Scientist: The target is a Dps DNA-binding ferritin-like protein from an uncultured Caudovirales phage. Its sequence is: MVTFTASIEQKADPVMDYVICLLNSVTTAHILHLSSRSYSQHKALEAFYTEIGDHVDDFVEAFQGKYGLLTKYPATADLFAEQDPIAYLEYLKTEVTTLRRADGFPQDSELQNITDEIMQLIDSTLYKLKFLA

The starting binder is a nanobody: QVQLVESGGGLVQAGDSLRLSCAASGRLPEIAAMGWFRQAPGKERERVASIRLRSGSTDYADSVKGRFTISRDNAKRTLYLQMNTLKPEDTAVYYCAALDYNDKDYWGQGTQVTVSS

Computed backbone of the complex, before any changes:
């Protein structure tokens, strides 16, 4: 009997999924920024997509320096079209929290520290989205 | 843990379309991929289509390419299989499946699809 595990040629990679998820967040937050009917949310989302890419670069470059190059980036990336910026950032927070603990994700303190910076940016953005008018 | 419930199966005629749905609940963030499998009478269960949840990368069995499309809704809680131009050889029990990052499989109970000429 075929199992799902046996039917795939390449194992799921939580590091690649983490990087893809965060890279997608740049475009998704930019779209939410452009779609916003709230000036405060418009500005909070701009700060987020402007800053998140640098944190992703920091993580990937440090990771590759320790473990070698990430390869086999997907030819396409599925953008998660969320209409509610708060719901999207909460989703992203859950993704980061789950992936950083997944089997196969590095537990090096400096890589986890970069992920802490990403979490801090997500949380500060959620604060701005939820409470500032 | 993840719970999967399929719906949308039934009896149709060759050339018809059906859309299968899979309602997923539980610890979805731990899921790396989802897919549809099928088992025809007297045959082994085979992969029909799969999707990697973060990248959106899809893969299809050769026998269904161009006819079937895997997708999911915006909330990522419902997986779909759009089956177009159905043939009698597509007759099978269709299973929704999920794979977590620890290589553990989760399976639905299946939904019957029967295609008559």
């Amino acid at each position: 009997m075929v199992t799902f595990t046996a039917s795939i040629e390449q194992k799921a990679d939580p590091v690649m999924d983490y990087v893809i998820c965060l890279l997608n967040s740049v475009t998704t937050a930019h779209i939410l920024h452009l779609s916003s009917r709230s000036y405060s949310q418009h500005k909070a989302l701009e700060a987020f997509y402007t800053e998140i890419g640098d944190h992703v670069d920091d993580f990937v470059e440090a990771f590759q320096g320790k473990y070698g190059l990430l390869t086999k980036y997907p030819a396409t990336a599925d953008l998660f079209a969320e209409q509610d910026p708060i719901a999207y950032l909460e989703y992203l927070k859950t993704e980061v929290t789950t992936l950083r603990r997944a089997d196969g994700f590095p537990q090096d303190s400096e890589l986890q520290n970069i992920t802490d910076e990403i979490m801090q940016l997500i949380d500060s953005t959620l604060y701005k989205l939820k409470f500032l008018a | 843990q993840v719970q999967l419930v399929e719906s949308g199966g039934g009896l149709v005629q060759a050339g018809d379309s059906l859309r299968l749905s899979c309602a997923a609940s539980g610890r979805l963030p731990e899921i790396a991929a989802m897919g549809w499998f099928r088992q025809a009478p007297g045959k082994e269960r085979e992969r029909v289509a799969s999707i990697r949840l973060r990248s959106g990368s899809t893969d299809y069995a050769d026998s269904v390419k161009g006819r079937f499309t895997i997708s999911r809704d915006n909330a990522k809680r419902t997986l779909y299989l759009q089956m177009n131009t159905l043939k009698p050889e597509d007759t099978a029990v269709y299973y929704c499946a999920a794979l977590d990052y620890n290589d553990k499989d989760y399976w639905g109970q299946g939904t019957q699809v029967t295609v008559s000429s």

Where does it sit?

Colleague: Against the target's N-terminal stretch and neighbouring helices, using its three CDR loops and part of its framework. Residues are numbered sequentially along each chain, not by an antibody scheme. The structures, and every verdict on binding, are computed rather than measured.

Scientist: With Arg52Asp, in CDR2, would you call the nanobody stronger or weaker?

Colleague: Far weaker, by prediction. Arg52 hydrogen-bonds to the backbone of target Gln10, whereas the aspartate candidate cannot be placed reliably. A short, negatively charged side chain may be unwelcome near target Asp17.

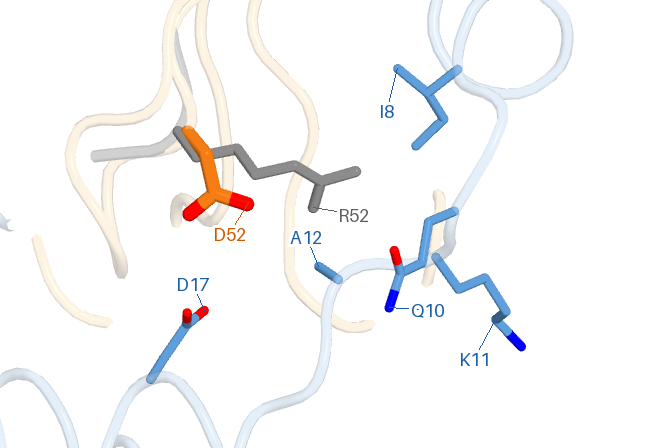
Arg52Asp laid onto the parent's pose, with the old side chain gray, the new one orange and target residues, including Gln10, Ala12 and Asp17, blue. Here and below, any dashes link polar atoms that lie close in one sampled model; some don't hold up in repeat predictions, and the text doesn't count them.

Scientist: If we swap in Leu99Val, in CDR3, does the binder hold on any differently?

Colleague: Not really; the predicted hold is about the same. Leucine rests against target Phe4 and Thr5, and the smaller valine keeps only Phe4, which suggests that is the more important contact. The parent stays.

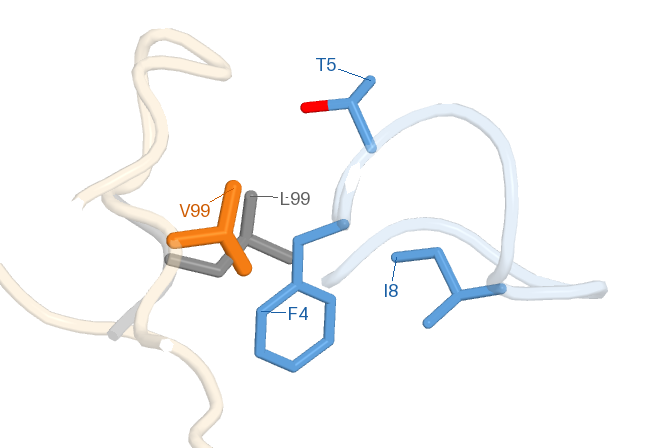
Leu99Val beside target Phe4, Thr5 and Ile8.

Scientist: Suppose Ser50Thr were present in CDR2. Would the binder be poorer?

Colleague: No, it is predicted to be about as good. Both residues touch target Phe4. Binder Leu99 and Asp105 lose contacts with target Thr5, at little apparent cost. We keep serine.

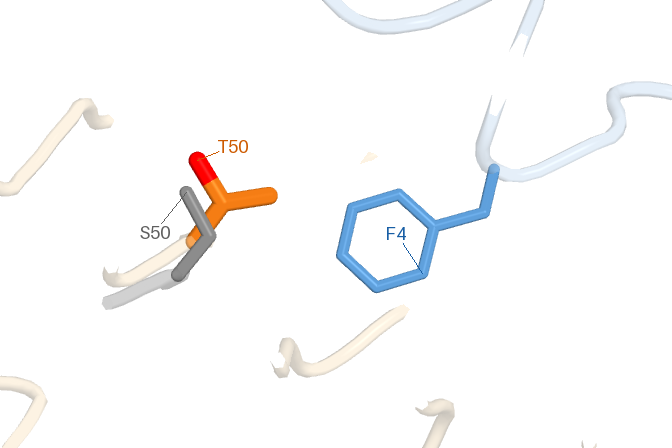
Ser50Thr beside target Phe4.

Scientist: Does combining Glu30Trp, Ser50Asn and Asp105Ser, one in each CDR, hurt binding?

Colleague: Yes, predicted binding suffers badly. In the parent, Glu30 grazes target Thr98, Ser50 meets target Phe4, and Asp105 hydrogen-bonds to target Phe4 and Thr5. The candidate has no dependable bound arrangement. Losing those hydrogen bonds could matter, but the three mutations cannot be separated.

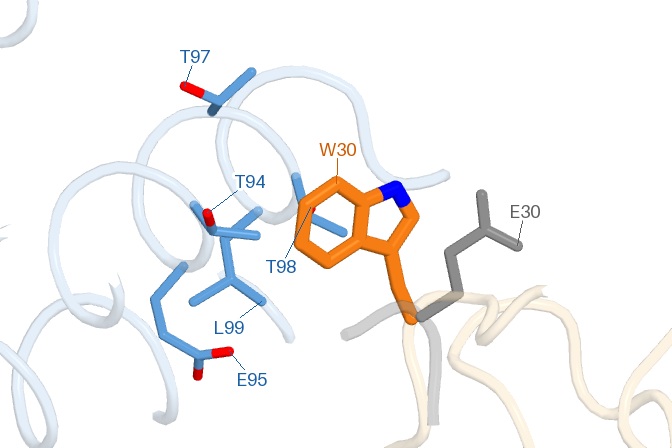
Glu30Trp laid onto the parent's pose, near target Thr94, Glu95 and Thr98.

Scientist: Would Tyr101Glu, in CDR3, make a stronger or weaker binder?

Colleague: A much weaker one, the prediction says. Tyr101 nestles among the target's Ala12, Pro14, Leu99 and Ala102 and hydrogen-bonds to its Asp17. With glutamate, the binder's placement is uncertain. It probably suffers both from losing the ring and from putting one acid beside another.

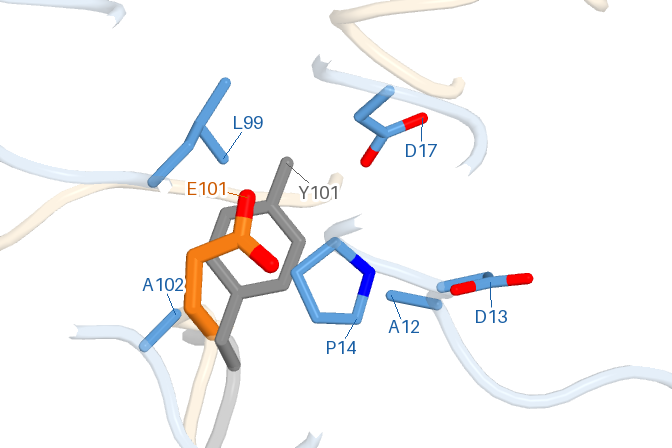
Tyr101Glu laid onto the parent's pose, among target Pro14, Asp17, Leu99 and Ala102.

Scientist: If we introduce Pro29Thr in CDR1, Ser55Phe in CDR2 and Asp105Ser together, does the hold change?

Colleague: Yes, the computed hold falls sharply. Pro29 lies against target Thr94 and Thr98, Ser55 against target Pro74, and Asp105 along the target's N-terminal stretch. No convincing complex emerges after the change. Asp105Ser is now common to two poor candidates, which makes it a suspect without isolating it.

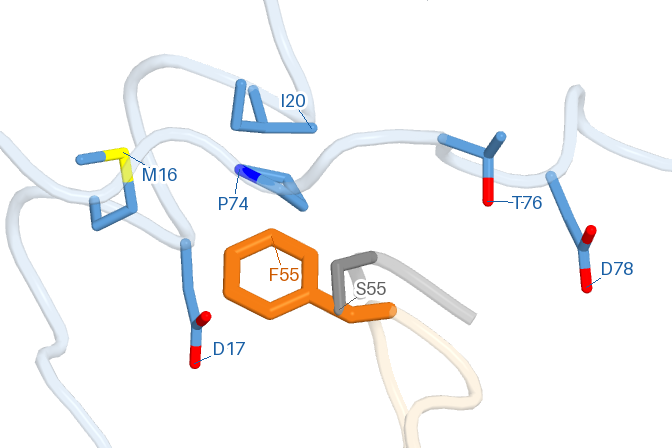
Ser55Phe near target Met16, Ile20 and Pro74.

Scientist: Suppose CDR3 carried Asp103Ser. Would that be a poorer binder?

Colleague: No, expect about the same binding. The salt bridge to target Lys11 and the packing against target Thr5 go, while the backbone hydrogen bond to Thr5 survives. The charge seems dispensable, though the mutation is not adopted.

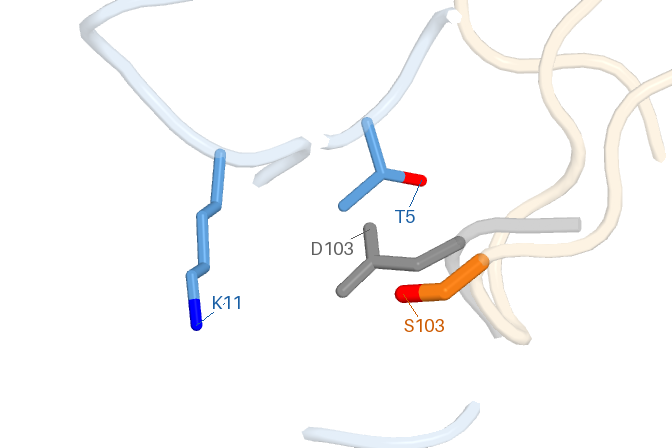
Asp103Ser beside target Thr5 and Lys11.

Scientist: Does Gly56Ala, in CDR2, hurt binding?

Colleague: No, predicted binding is essentially unchanged. Glycine only brushes target Asp78, and alanine makes fuller contact. A methyl group against a charged residue presumably offers little. The starting design remains the parent.

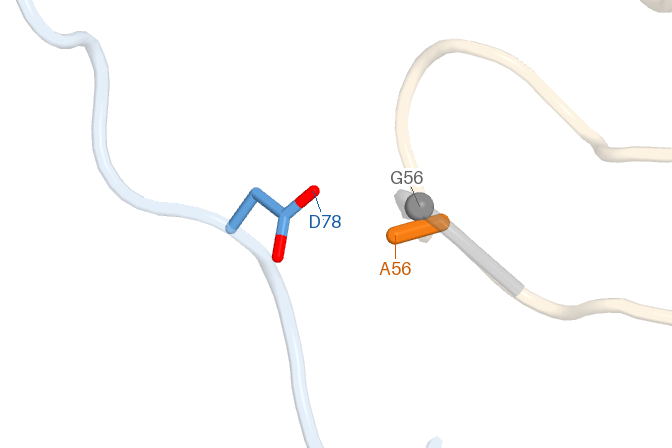
Gly56Ala beside target Asp78.

Scientist: Take Leu99Glu, in CDR3. Stronger or weaker?

Colleague: Weaker, according to the prediction. Binder Leu99 rests against target Phe4 and Thr5, and with glutamate it is unclear how the nanobody sits. Since valine is tolerated here, the likely trouble is a charge beside the nonpolar ring of target Phe4.

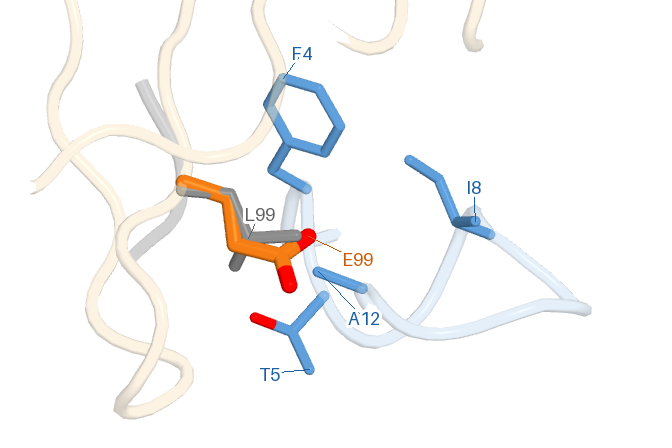
Leu99Glu near target Phe4, Thr5, Ile8 and Ala12.

Scientist: If we combine Ala32Ser in CDR1 with Ser50Asp and Ser55Leu in CDR2, does the binder hold on differently?

Colleague: Yes, it holds on better, as modelled, and this becomes the parent. Residue 32 still skims target Ala12, and residue 50 still meets target Phe4. Leu55 reaches beyond target Pro74 to Met16 and Ile20, a plausible hydrophobic gain, although no single mutation can take the credit.

Elsewhere, binder Arg47 gains a hydrogen bond to the backbone of target Ser7, and binder Asp59 comes near the like-charged target Glu9. CDR3 gives up some contact with target Thr5 and Ala12.

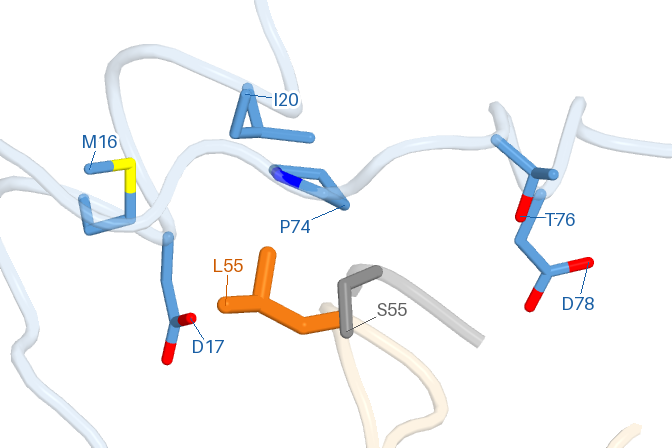
Ser55Leu beside target Met16, Ile20 and Pro74.

Scientist: Suppose we add Ser57Ile, in CDR2. Would the binder be poorer?

Colleague: No, it is predicted to be better, so Ile57 is carried forward. Neither side chain makes lasting contact with the target. Binder Arg54 picks up target Leu99, while binder Leu55 loses target Met16 and binder Asp103 loses target Thr5. These shifts don't explain the improvement.

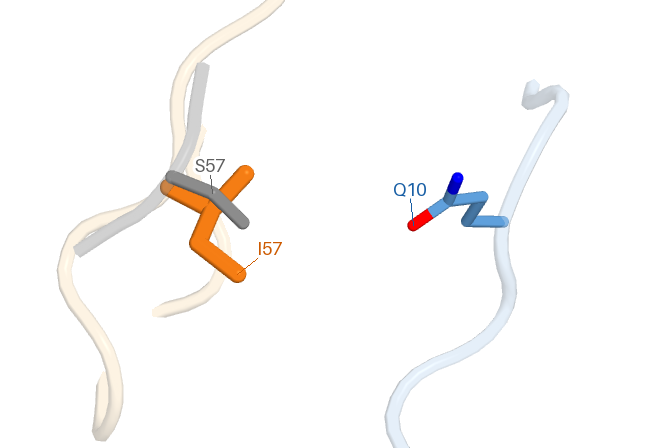
Ser57Ile with target Gln10.

Scientist: Do Pro29Ile, Leu55Asp and, in CDR3, Ala97Thr together hurt binding?

Colleague: Yes, they lower predicted binding. Ile29 keeps target Thr94 and trades Thr98 for Tyr91 and Glu95, while residue 97 stays on target Phe4. Asp55 loses target Ile20 and hardly reaches Pro74. Binder Arg54 gains a salt bridge to target Asp17, but binder Arg47 loses its hydrogen bond to target Ser7. A charge facing a hydrophobic patch may be the problem, though the other mutations could contribute.

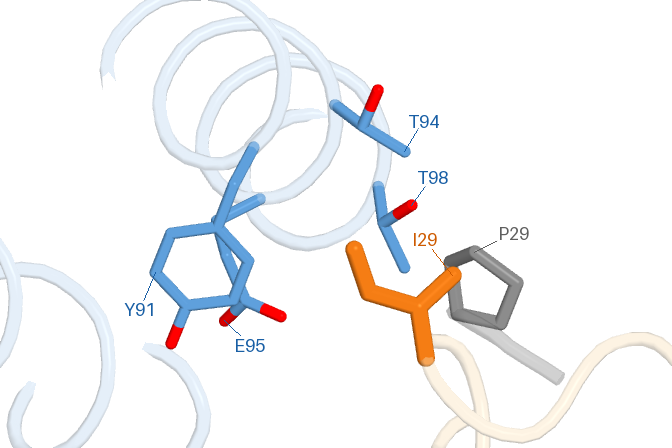
Pro29Ile beside target Tyr91, Thr94, Glu95 and Thr98.

Scientist: With Leu55Phe alone, would you call the result stronger or weaker?

Colleague: Far weaker, as computed. The ring keeps target Ile20 but exchanges Pro74 for Asp17 and Ala77, and binder Arg54 loses target Leu99. Both side chains are hydrophobic, so shape probably matters: a broad, flat ring may fit less well than branched leucine.

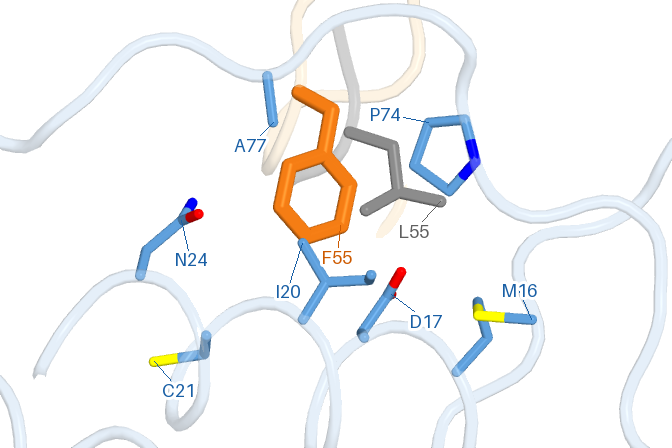
Leu55Phe among target Asp17, Ile20, Pro74 and Ala77.

Scientist: If we swap in Arg52Leu, is the hold any different?

Colleague: Yes, the predicted hold improves, making this the new parent. By this stage Arg52 simply leans on target Ala12, without its earlier hydrogen bond. Leucine contacts both Lys11 and Ala12 of the target. Binder Arg47 gains a salt bridge to target Glu9, and binder Leu99 adds target Thr5 and Ile8, though binder Ala33 and Arg54 lose some packing. Alongside the aspartate result, this suggests the spot favors nonpolar contact over charge.

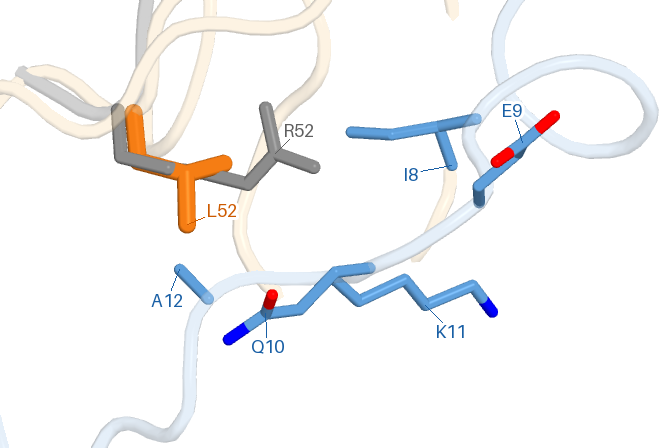
Arg52Leu beside target Ile8, Glu9, Lys11 and Ala12.

Scientist: Suppose Ser32Ile were present. Would the binder become poorer?

Colleague: Yes, it is expected to be much poorer. Ser32 has only glancing contact with target Ala12, and the isoleucine candidate finds no trustworthy placement. That contact explains little, but since alanine and serine are both accommodated, bulk may disturb the loop.

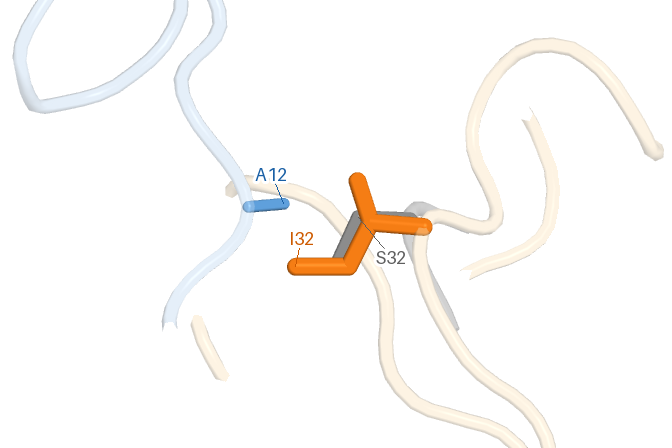
Ser32Ile near target Ala12.

Scientist: Does Tyr101Phe hurt binding?

Colleague: Yes, computed binding drops steeply. Tyrosine still sits against target Pro14, Leu99 and Ala102 and hydrogen-bonds to target Asp17. Phenylalanine lacks only the hydroxyl, yet the complex becomes uncertain, which points to that hydrogen bond being important.

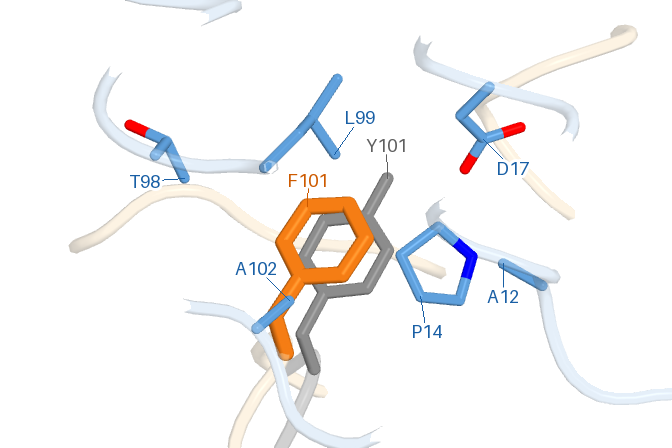
Tyr101Phe laid onto the parent's pose, among target Pro14, Asp17, Leu99 and Ala102.

Scientist: Would Tyr101His give a stronger or weaker binder?

Colleague: A far weaker one in the prediction, with no reliable structure to show new contacts. Histidine can donate a hydrogen bond, but it is shorter than tyrosine and probably cannot reach target Asp17 while covering the same nonpolar surface.

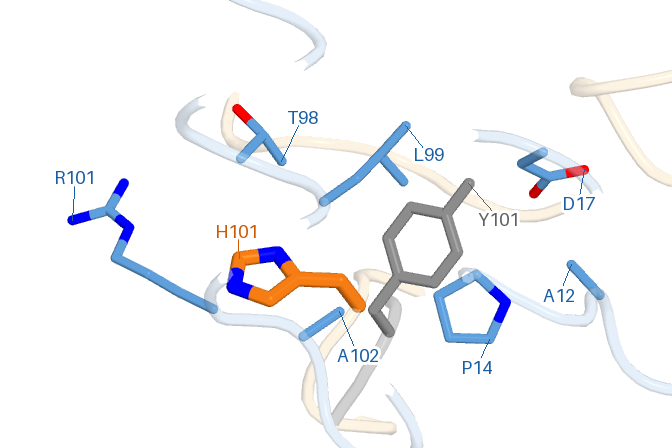
Tyr101His laid onto the parent's pose, among target Pro14, Asp17, Leu99 and Ala102.

Scientist: Which design comes out best overall?

Colleague: The one carrying Ala32Ser, Ser50Asp, Arg52Leu, Ser55Leu and Ser57Ile. It is predicted to bind far better than the start, and its interface is modelled with confidence. Its sequence is: QVQLVESGGGLVQAGDSLRLSCAASGRLPEISAMGWFRQAPGKERERVADILLRLGITDYADSVKGRFTISRDNAKRTLYLQMNTLKPEDTAVYYCAALDYNDKDYWGQGTQVTVSS

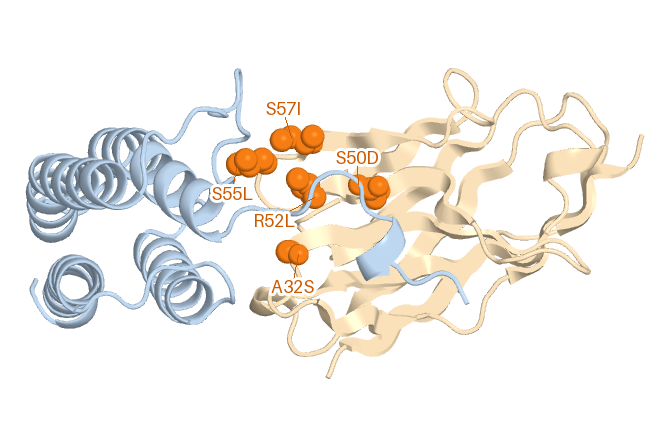
The whole final complex, with the target pale blue, the binder pale orange and side chains that differ from the start as orange spheres.

Scientist: So what does this target want from a binder?

Colleague: The predictions most clearly favor tyrosine at binder position 101, with its ring against nonpolar residues and its hydroxyl available to target Asp17. They also favor covering target Phe4, which binder Phe37, Asp50, Ala97, Leu99, Asp105 and Trp107 surround. Position 99 takes leucine or valine. Asp105 looks worth keeping for its hydrogen bonds, though it is never changed alone.

In CDR2, they favor leucine at 52, against target Lys11 and Ala12, and at 55, against target Ile20 and Pro74. Isoleucine at 57 helps for unclear reasons, and binder positions 56 and 103 tolerate small changes.

They argue against acids at binder positions 52, 99, 101 and possibly 55, against phenylalanine at 55 or isoleucine at 32, and against even close aromatic substitutes for Tyr101.